The target is a CRISPR-associated protein from Haloferax, or possibly one domain of it.

Target sequence: MTKVWITTMSTHIEAVINPLLAASEDEFVPDVIHLLSNPGIESKVPLVQEMMTAVTDAYGSGPAEVKVTTLDTETDFAGVISHIRDPIAAAHPSDVVAVDVTPGRKFMSAISFQAGIQFAADHVYYLYLDSDRHFGDLLPDIPTTAAQLIDFTEEL

The starting design is a minibinder of 70 residues: MTPEEAVKVFDELFGDGIDLSLLDGMTLQEMNDFVAERIKARYYALLRDDEGLSDEEATKKVKELDELFQ

Here is the predicted structure of the unmutated complex.
Amino acid sequence: MTKVWITTMSTHIEAVINPLLAASEDEFVPDVIHLLSNPGIESKVPLVQEMMTAVTDAYGSGPAEVKVTTLDTETDFAGVISHIRDPIAAAHPSDVVAVDVTPGRKFMSAISFQAGIQFAADHVYYLYLDSDRHFGDLLPDIPTTAAQLIDFTEEL
Amino acid sequence: MTPEEAVKVFDELFGDGIDLSLLDGMTLQEMNDFVAERIKARYYALLRDDEGLSDEEATKKVKELDELFQ
Repeated sequence: MTKVWITTMSTHIEAVINPLLAASEDEFVPDVIHLLSNPGIESKVPLVQEMMTAVTDAYGSGPAEVKVTTLDTETDFAGVISHIRDPIAAAHPSDVVAVDVTPGRKFMSAISFQAGIQFAADHVYYLYLDSDRHFGDLLPDIPTTAAQLIDFTEEL
Repeated sequence: MTPEEAVKVFDELFGDGIDLSLLDGMTLQEMNDFVAERIKARYYALLRDDEGLSDEEATKKVKELDELFQ
């Protein structure tokens, strides 16, 4: 069983890391991470990769393998769809695939949500913060009651 | 999740002043269908306005995008 995490880069790296932290605290610790990057923010990718491997190593049995795909342009909607779809389609039936829609621009989040649902990801996660005052903070510095990892695939 | 939290989450993901009373009572699939139509509309607008494509060219590309979800 392989746990797969699909997410996107953001200029706000805490938005990329915090959902992973929250999921890891809830015992979903990815083995493989697919990270989508684009021109203009690629310089932050090495730091985000280092943070992702540190988080997964701390909570799991070893650091996750981080696979980076870089779009040619930010508006490559087809590229965003393929980034979500391809790991889901390639997964073994025993694998567990999560899509994180928290980071990125709103259109990336929208595509990630729609593709995650359409291609039947096992989880579609969004880290909800109850106030803007926590923007910029890593999850350990956010009060437990102010952050909620929402899974859209779970019915209310 | 309270109604206020649901409104905030959906606005954070998809906002542009959507009348959120239209979303009340939607299933996850209905929300997904709604989001899919907004993605296609935004892509069409980007192709026409920013890339200068004709209606025919933009419509073809939107159709190609939509086929990726099949």

The site is a largely hydrophobic surface formed by target helices (F77, I81, A110, F113, I117) and neighbouring strands and loops (Y126, Y128, F152), with polar groups at K106, Q114 and Q118. Every residue numbered above 70 belongs to the target, and every swap is in the binder.

All structures and binding effects here are model predictions, and experiments might disagree. Each round alters the best design so far, called the reference, and is compared with it.

Round 1. Would you expect N to S at position 32, together with L to Y at position 65, to loosen the binder's hold?

Result: No, the predicted hold tightens, and this becomes the reference. On the binder's second helix, N32 lay against target Q114 and I117; the smaller serine keeps I117 and hydrogen-bonds to Q118. On the third helix, L65 touched F77, A78 and I81. Tyrosine gives up A78 but reaches Q114, adding a hydrogen bond. Either swap, or both, could account for the gain.

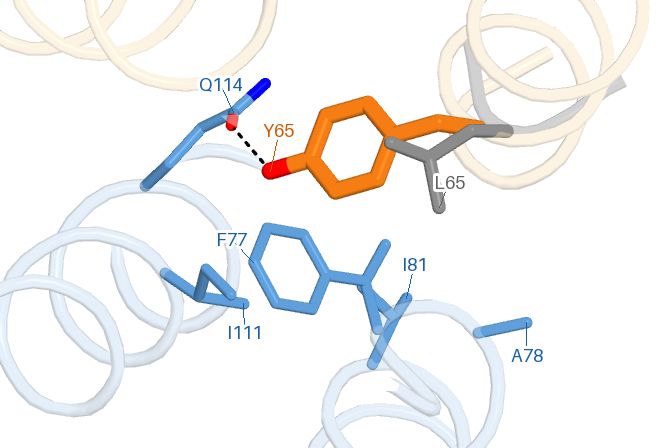
L to Y at position 65, with the old side chain gray, the new one orange, and target F77, A78, I81, I111 and Q114 blue. Only one of the repeated predictions is pictured each time, with dashes for its possible hydrogen bonds; the description keeps to bonds found in a majority of the models.

Round 2. Is Y to T at position 65 affinity-enhancing, affinity-reducing or affinity-neutral?

Result: Affinity-reducing, by prediction, so tyrosine stays. Threonine still meets target F77 but loses I81 and Q114, hydrogen bond included. It also carries a hydroxyl, but is probably too short to span this patch.

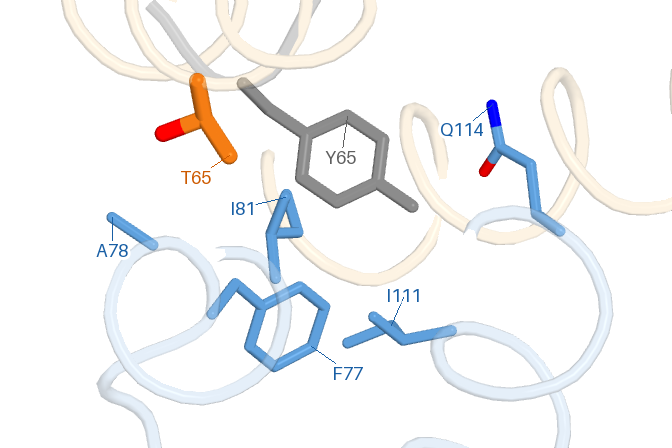
Y to T at position 65, beside target F77, I81 and Q114.

Round 3. Is Y to F at position 65 likely to harm binding?

Result: Yes, it is predicted to be harmful, and the reference stands. Phenylalanine keeps target F77 and I81 and picks up I111, but no longer engages Q114. The two rings differ only by a hydroxyl, which suggests that this polar tip is useful here.

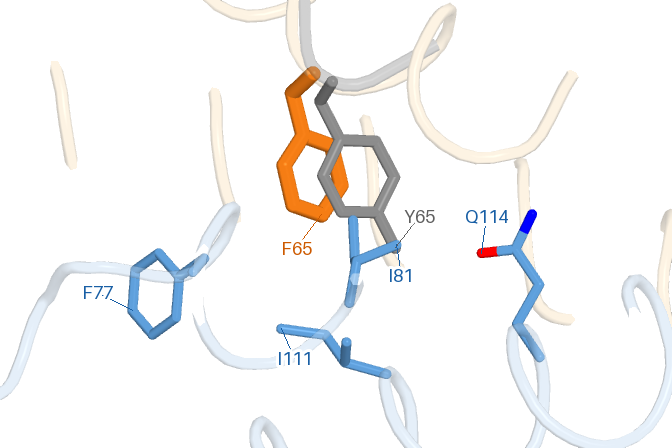
F in place of Y at position 65, with target F77, I81, I111 and Q114.

Round 4. Would dropping F to L at position 69 from the panel mean missing a better binder?

Result: Yes, it is predicted to bind better and becomes the reference. Near the end of the third helix, F69 covered target I81, Q114, A115, Q118 and F119. Leucine lets go of A115 and the packing on Q118, while its backbone hydrogen-bonds to Q118. Elsewhere, binder L13 regains Y126 and F152, and F14 regains A110, so the benefit may be indirect. The hydrogen bonds from S32 to Q118 and Y65 to Q114 disappear, so neither seems indispensable.

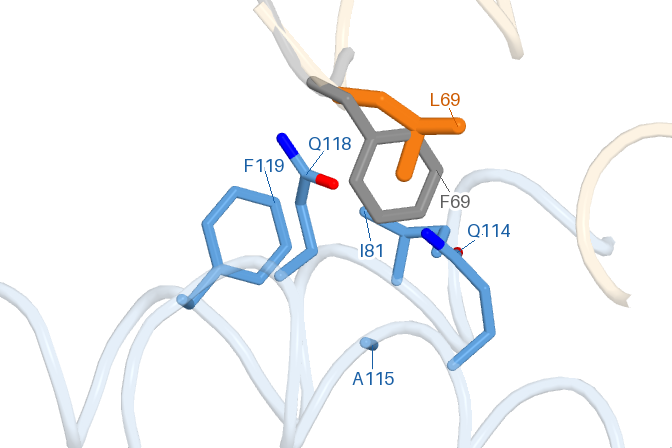
F to L at position 69, among target I81, Q114, Q118 and F119.

Round 5. Should R to L at position 38 be considered a gain-of-binding variant?

Result: Yes, the predicted gain is large, and the swap is carried forward. Neither side chain at this second-helix position makes steady contact with the target, so local contacts do not explain it. The pose shifts: binder F10 settles against target K106, F107 and A110, while M1 leaves I150 and E155. Replacing a charged residue with a hydrophobic one may alter how the binder packs internally, and hence how it sits.

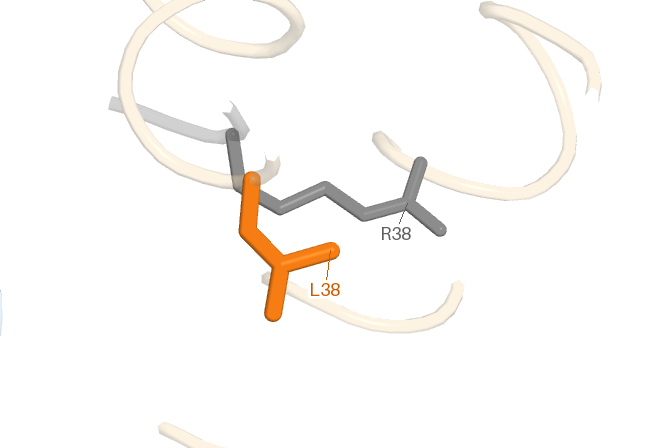
R to L at position 38, with no target residue near enough to draw.

Round 6. How should Y to E at position 65 rank against the reference?

Result: Far below it in predicted binding. In the current pose, tyrosine rests on target F77, I81 and I111, whereas glutamate retains only F77. Binder L69 also loses its backbone hydrogen bond to Q118. A charged carboxylate is probably a poor substitute for a broad ring on this oily patch.

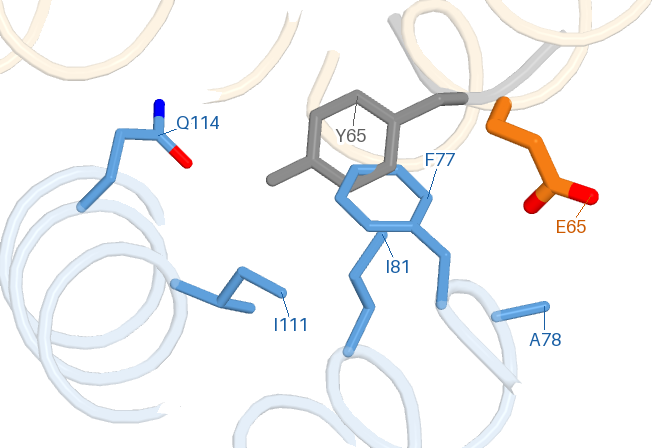
Y to E at position 65, facing target F77, I81 and I111.

Round 7. Would you expect D to S at position 11, plus S to D at position 32, to loosen the hold?

Result: Yes, the predicted hold loosens greatly, and neither swap is kept. In the reference, D11 on the first helix forms a salt bridge with target K106, while S32 now hydrogen-bonds to Q114 and touches I117. The variant cannot be placed reliably, so its contacts are unknown. Losing the charge pair and putting a charge beside I117 are both plausible costs.

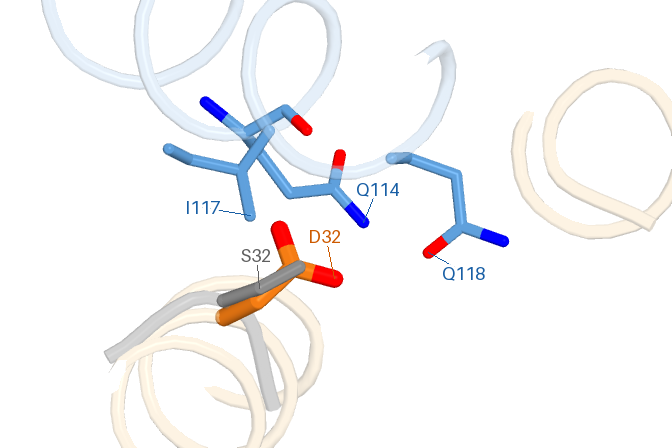
S to D at position 32, with target Q114, I117 and Q118.

Round 8. Which describes L to I at position 23: affinity-enhancing, affinity-reducing or affinity-neutral?

Result: About neutral in the prediction, so leucine remains. This binder loop residue only grazes target F113 and F152. Isoleucine sits more fully against F152, but exchanging similar hydrophobic side chains at the rim seems to matter little.

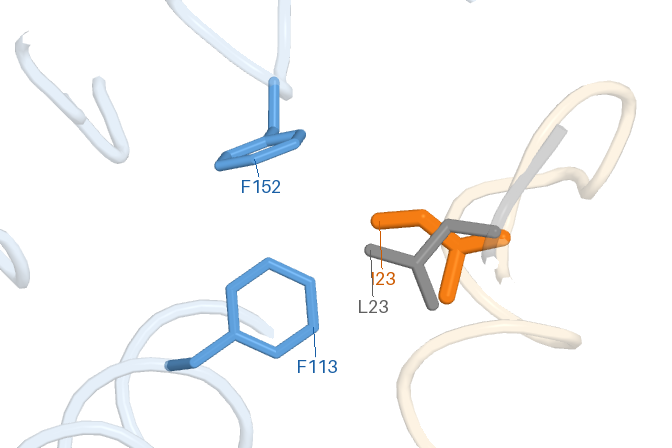
L to I at position 23, near target F113 and F152.

Round 9. Are F to Q at position 14 and Y to M at position 43, made together, likely to harm binding?

Result: Yes, the predicted harm is severe, and the reference is unchanged. F14, on the first helix, lay across target K106, S109 and A110; glutamine merely brushes K106 and A110. On the second helix, methionine keeps the tyrosine's partners, F77 and F107. The pose moves, and binder I18 comes away from Y126. Losing the F14 ring looks the likelier cause, though neither swap is tested alone.

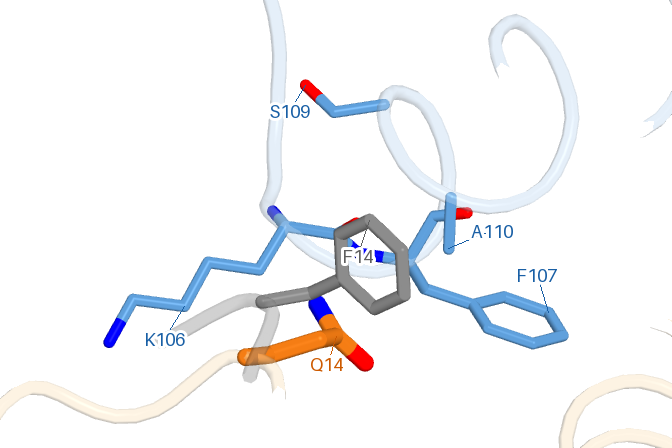
F to Q at position 14, beside target K106, F107, S109 and A110.

Round 10. Would passing over L to N at position 20, paired with S to E at position 32, mean missing a better binder?

Result: No, predicted binding declines steeply and the pair is dropped. L20, in the binder's loop, nestles among target Y126, Y128, I150 and F152, and polar asparagine holds none of them. Glutamate at 32 touches Q114, I117 and Q118 but lacks serine's hydrogen bond. Binder I18 also loses its backbone bond to Y126. Vacating a hydrophobic pocket and adding a charge could each contribute.

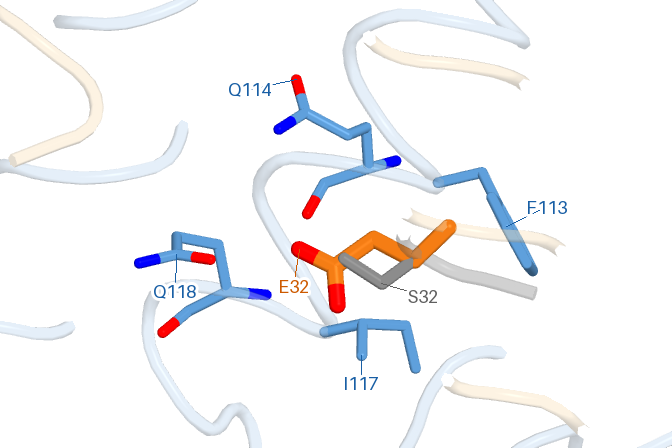
S to E at position 32, against target F113, Q114, I117 and Q118.

Round 11. Does D to Q at position 11 count as a gain-of-binding variant?

Result: No, it shows a large predicted loss, so aspartate stays. Neutral glutamine cannot form the salt bridge and hardly reaches target K106. The pose shifts, with binder F10 leaving K106, F107 and A110, and M1 returning to I150 and E155. This lone swap suggests that the charge pair helps hold the first helix in place.

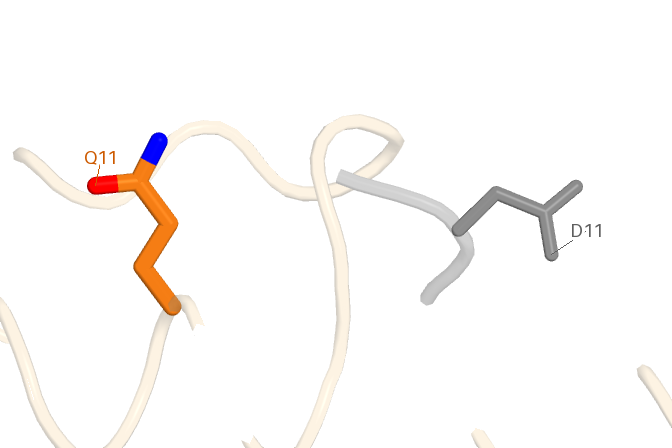
D to Q at position 11, with the old binder overlaid on the new pose and no target residue close enough to show.

Round 12. Where should S to N at position 32, combined with L to F at position 69, rank against the reference?

Result: Far below it in predicted binding, so neither is adopted. Both swaps restore starting residues. Asparagine adds target F113 and hydrogen-bonds to Q118 instead of Q114. Phenylalanine spreads beyond I81 and F119 onto Q114, A115 and Q118, but the backbone bond to Q118 goes. The pose changes, again pulling binder F10 off its patch. Extra local packing apparently does not make up for that rearrangement.

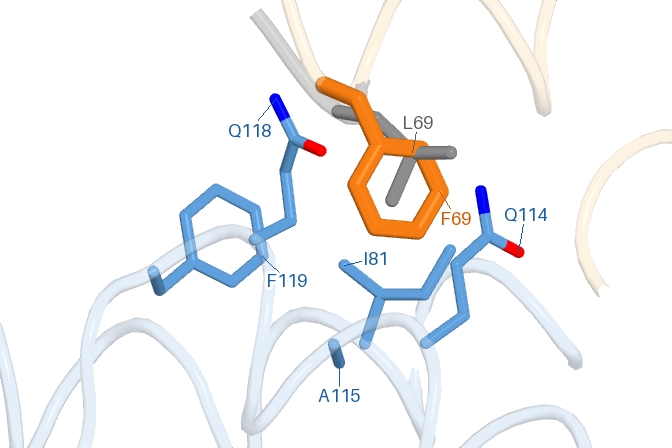
L to F at position 69, among target I81, Q114, A115, Q118 and F119.

Round 13. Would you expect L to F at position 69, alone, to loosen the hold?

Result: No, the predicted hold is about the same, and leucine is retained. The ring makes the same contacts as in round 12, while a hydrogen bond to target Q114 passes from binder S32 to Y65. The previous loss therefore points to N32, alone or in combination with F69. Leucine's advantage in round 4 seems to depend on the surrounding design.

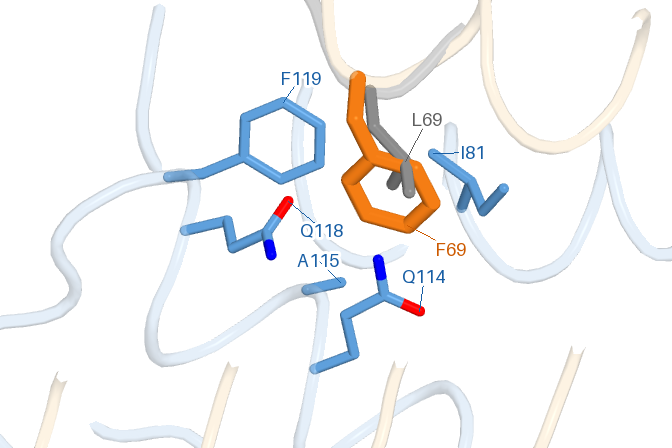
L to F at position 69 as a single swap, with target I81, Q114, Q118 and F119.

Round 14. Categorise L to F at position 23 with E to M at position 51: affinity-enhancing, affinity-reducing or affinity-neutral?

Result: Roughly neutral as modelled, and the reference stands. The ring at 23 makes fuller contact with target F113 and F152, while position 51, on the second helix, only skims T75 with either side chain. Binder I39 loses Q114. Both positions look peripheral, although opposing effects could cancel.

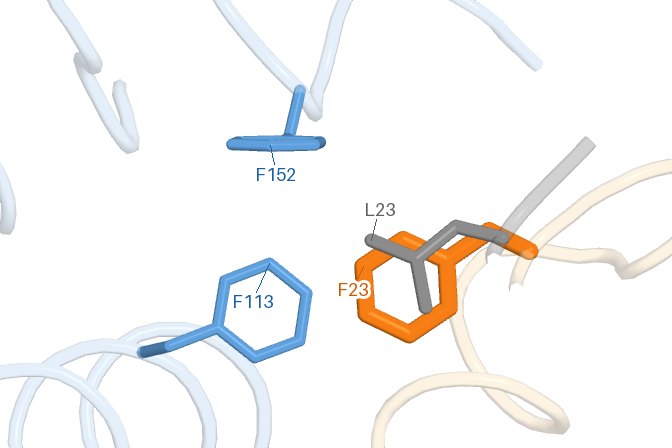
L to F at position 23, next to target F113 and F152.

Round 15. Is G to D at position 15 likely to harm binding?

Result: No, it is predicted to be about neutral, and glycine stays. This loop residue scarcely met target K106, whereas aspartate packs against it and forms a salt bridge. Binder D11 already pairs with that lysine, so another acid may have little to add.

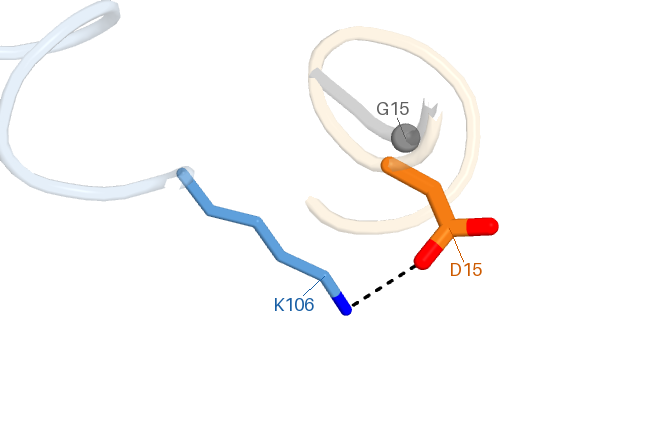
G to D at position 15, beside target K106.

Round 16. Would omitting L to F at position 28, together with Y to T at position 43, mean missing a better binder?

Result: No, predicted binding declines, and both are left out. Early in the second helix, phenylalanine keeps leucine's contacts with target I117, F152 and T153 and adds L156. Threonine at 43 keeps F77 but loses F107. The missing tyrosine ring may be the cost, but crowding at 28 cannot be excluded.

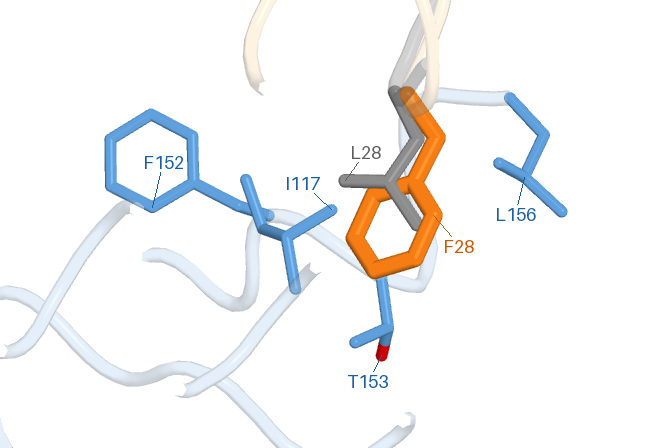
L to F at position 28, with target I117, F152, T153 and L156.

Round 17. Should F to K at position 10, with L to M at position 20, be considered a gain-of-binding variant?

Result: No, it loses heavily in predicted binding and is not kept. F10 rested on target K106, F107 and A110, and L20 sat among Y126, Y128, I150 and F152. Neither replacement keeps a steady contact, and the pose shifts. Lysine may be repelled by K106, and flexible methionine may fit the pocket less well, but their effects cannot be separated.

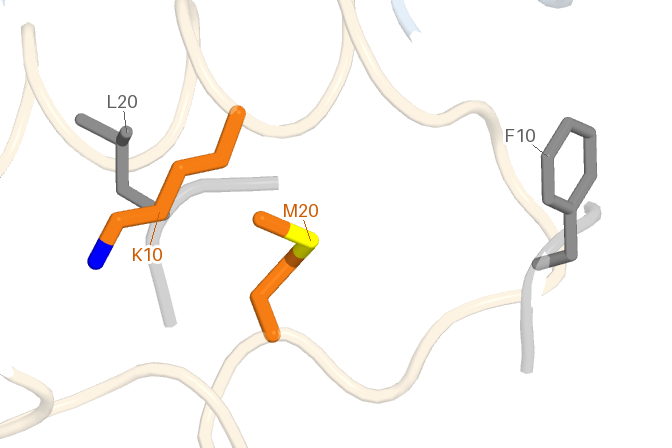
F to K at position 10 and L to M at position 20, with the old binder laid over the new pose and no target residue within drawing range.

The best design overall is the reference from round 5, carrying S32, L38, Y65 and L69. Its predicted binding is far better than the starting design's, and its interface is modelled with confidence.

Final sequence: MTPEEAVKVFDELFGDGIDLSLLDGMTLQEMSDFVAELIKARYYALLRDDEGLSDEEATKKVKEYDELLQ

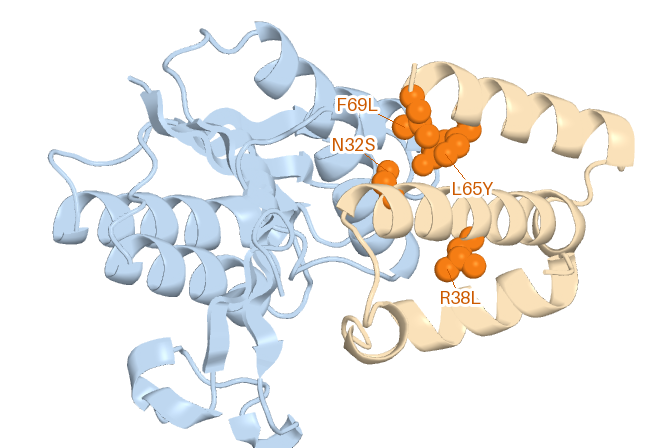
The final complex, with the target pale blue, the binder pale orange, and side chains that differ from the start as orange spheres.

For this target, the predictions favor broad hydrophobic coverage with a few well-placed polar groups. On the first helix, they favor an acid at 11 to pair with target K106, flanked by aromatic F10 and F14 over K106 and A110. In the loop, binder I18 bonds through its backbone to Y126, and L20 fills the pocket by Y128, I150 and F152. On the second helix, L28, M31, V35 and I39 cover the surface around target I117, F113 and A110, and Y43 meets F77 and F107. Support for F10, F14, L20 and Y43 comes from contacts and paired swaps only.

The predictions also favor small, polar serine at 32 beside Q114, leucine over arginine at 38 despite its lack of steady contact, and tyrosine at 65 against F77, I81 and I111. Position 69 accepts leucine or phenylalanine in the final setting. They argue against removing the charge at 11, putting short or charged side chains at 65 or dropping its hydroxyl, and, less certainly, placing larger or acidic residues at 32 or polar ones at 10, 14 and 20. Extra contacts at 15 and 23 bring no clear predicted benefit.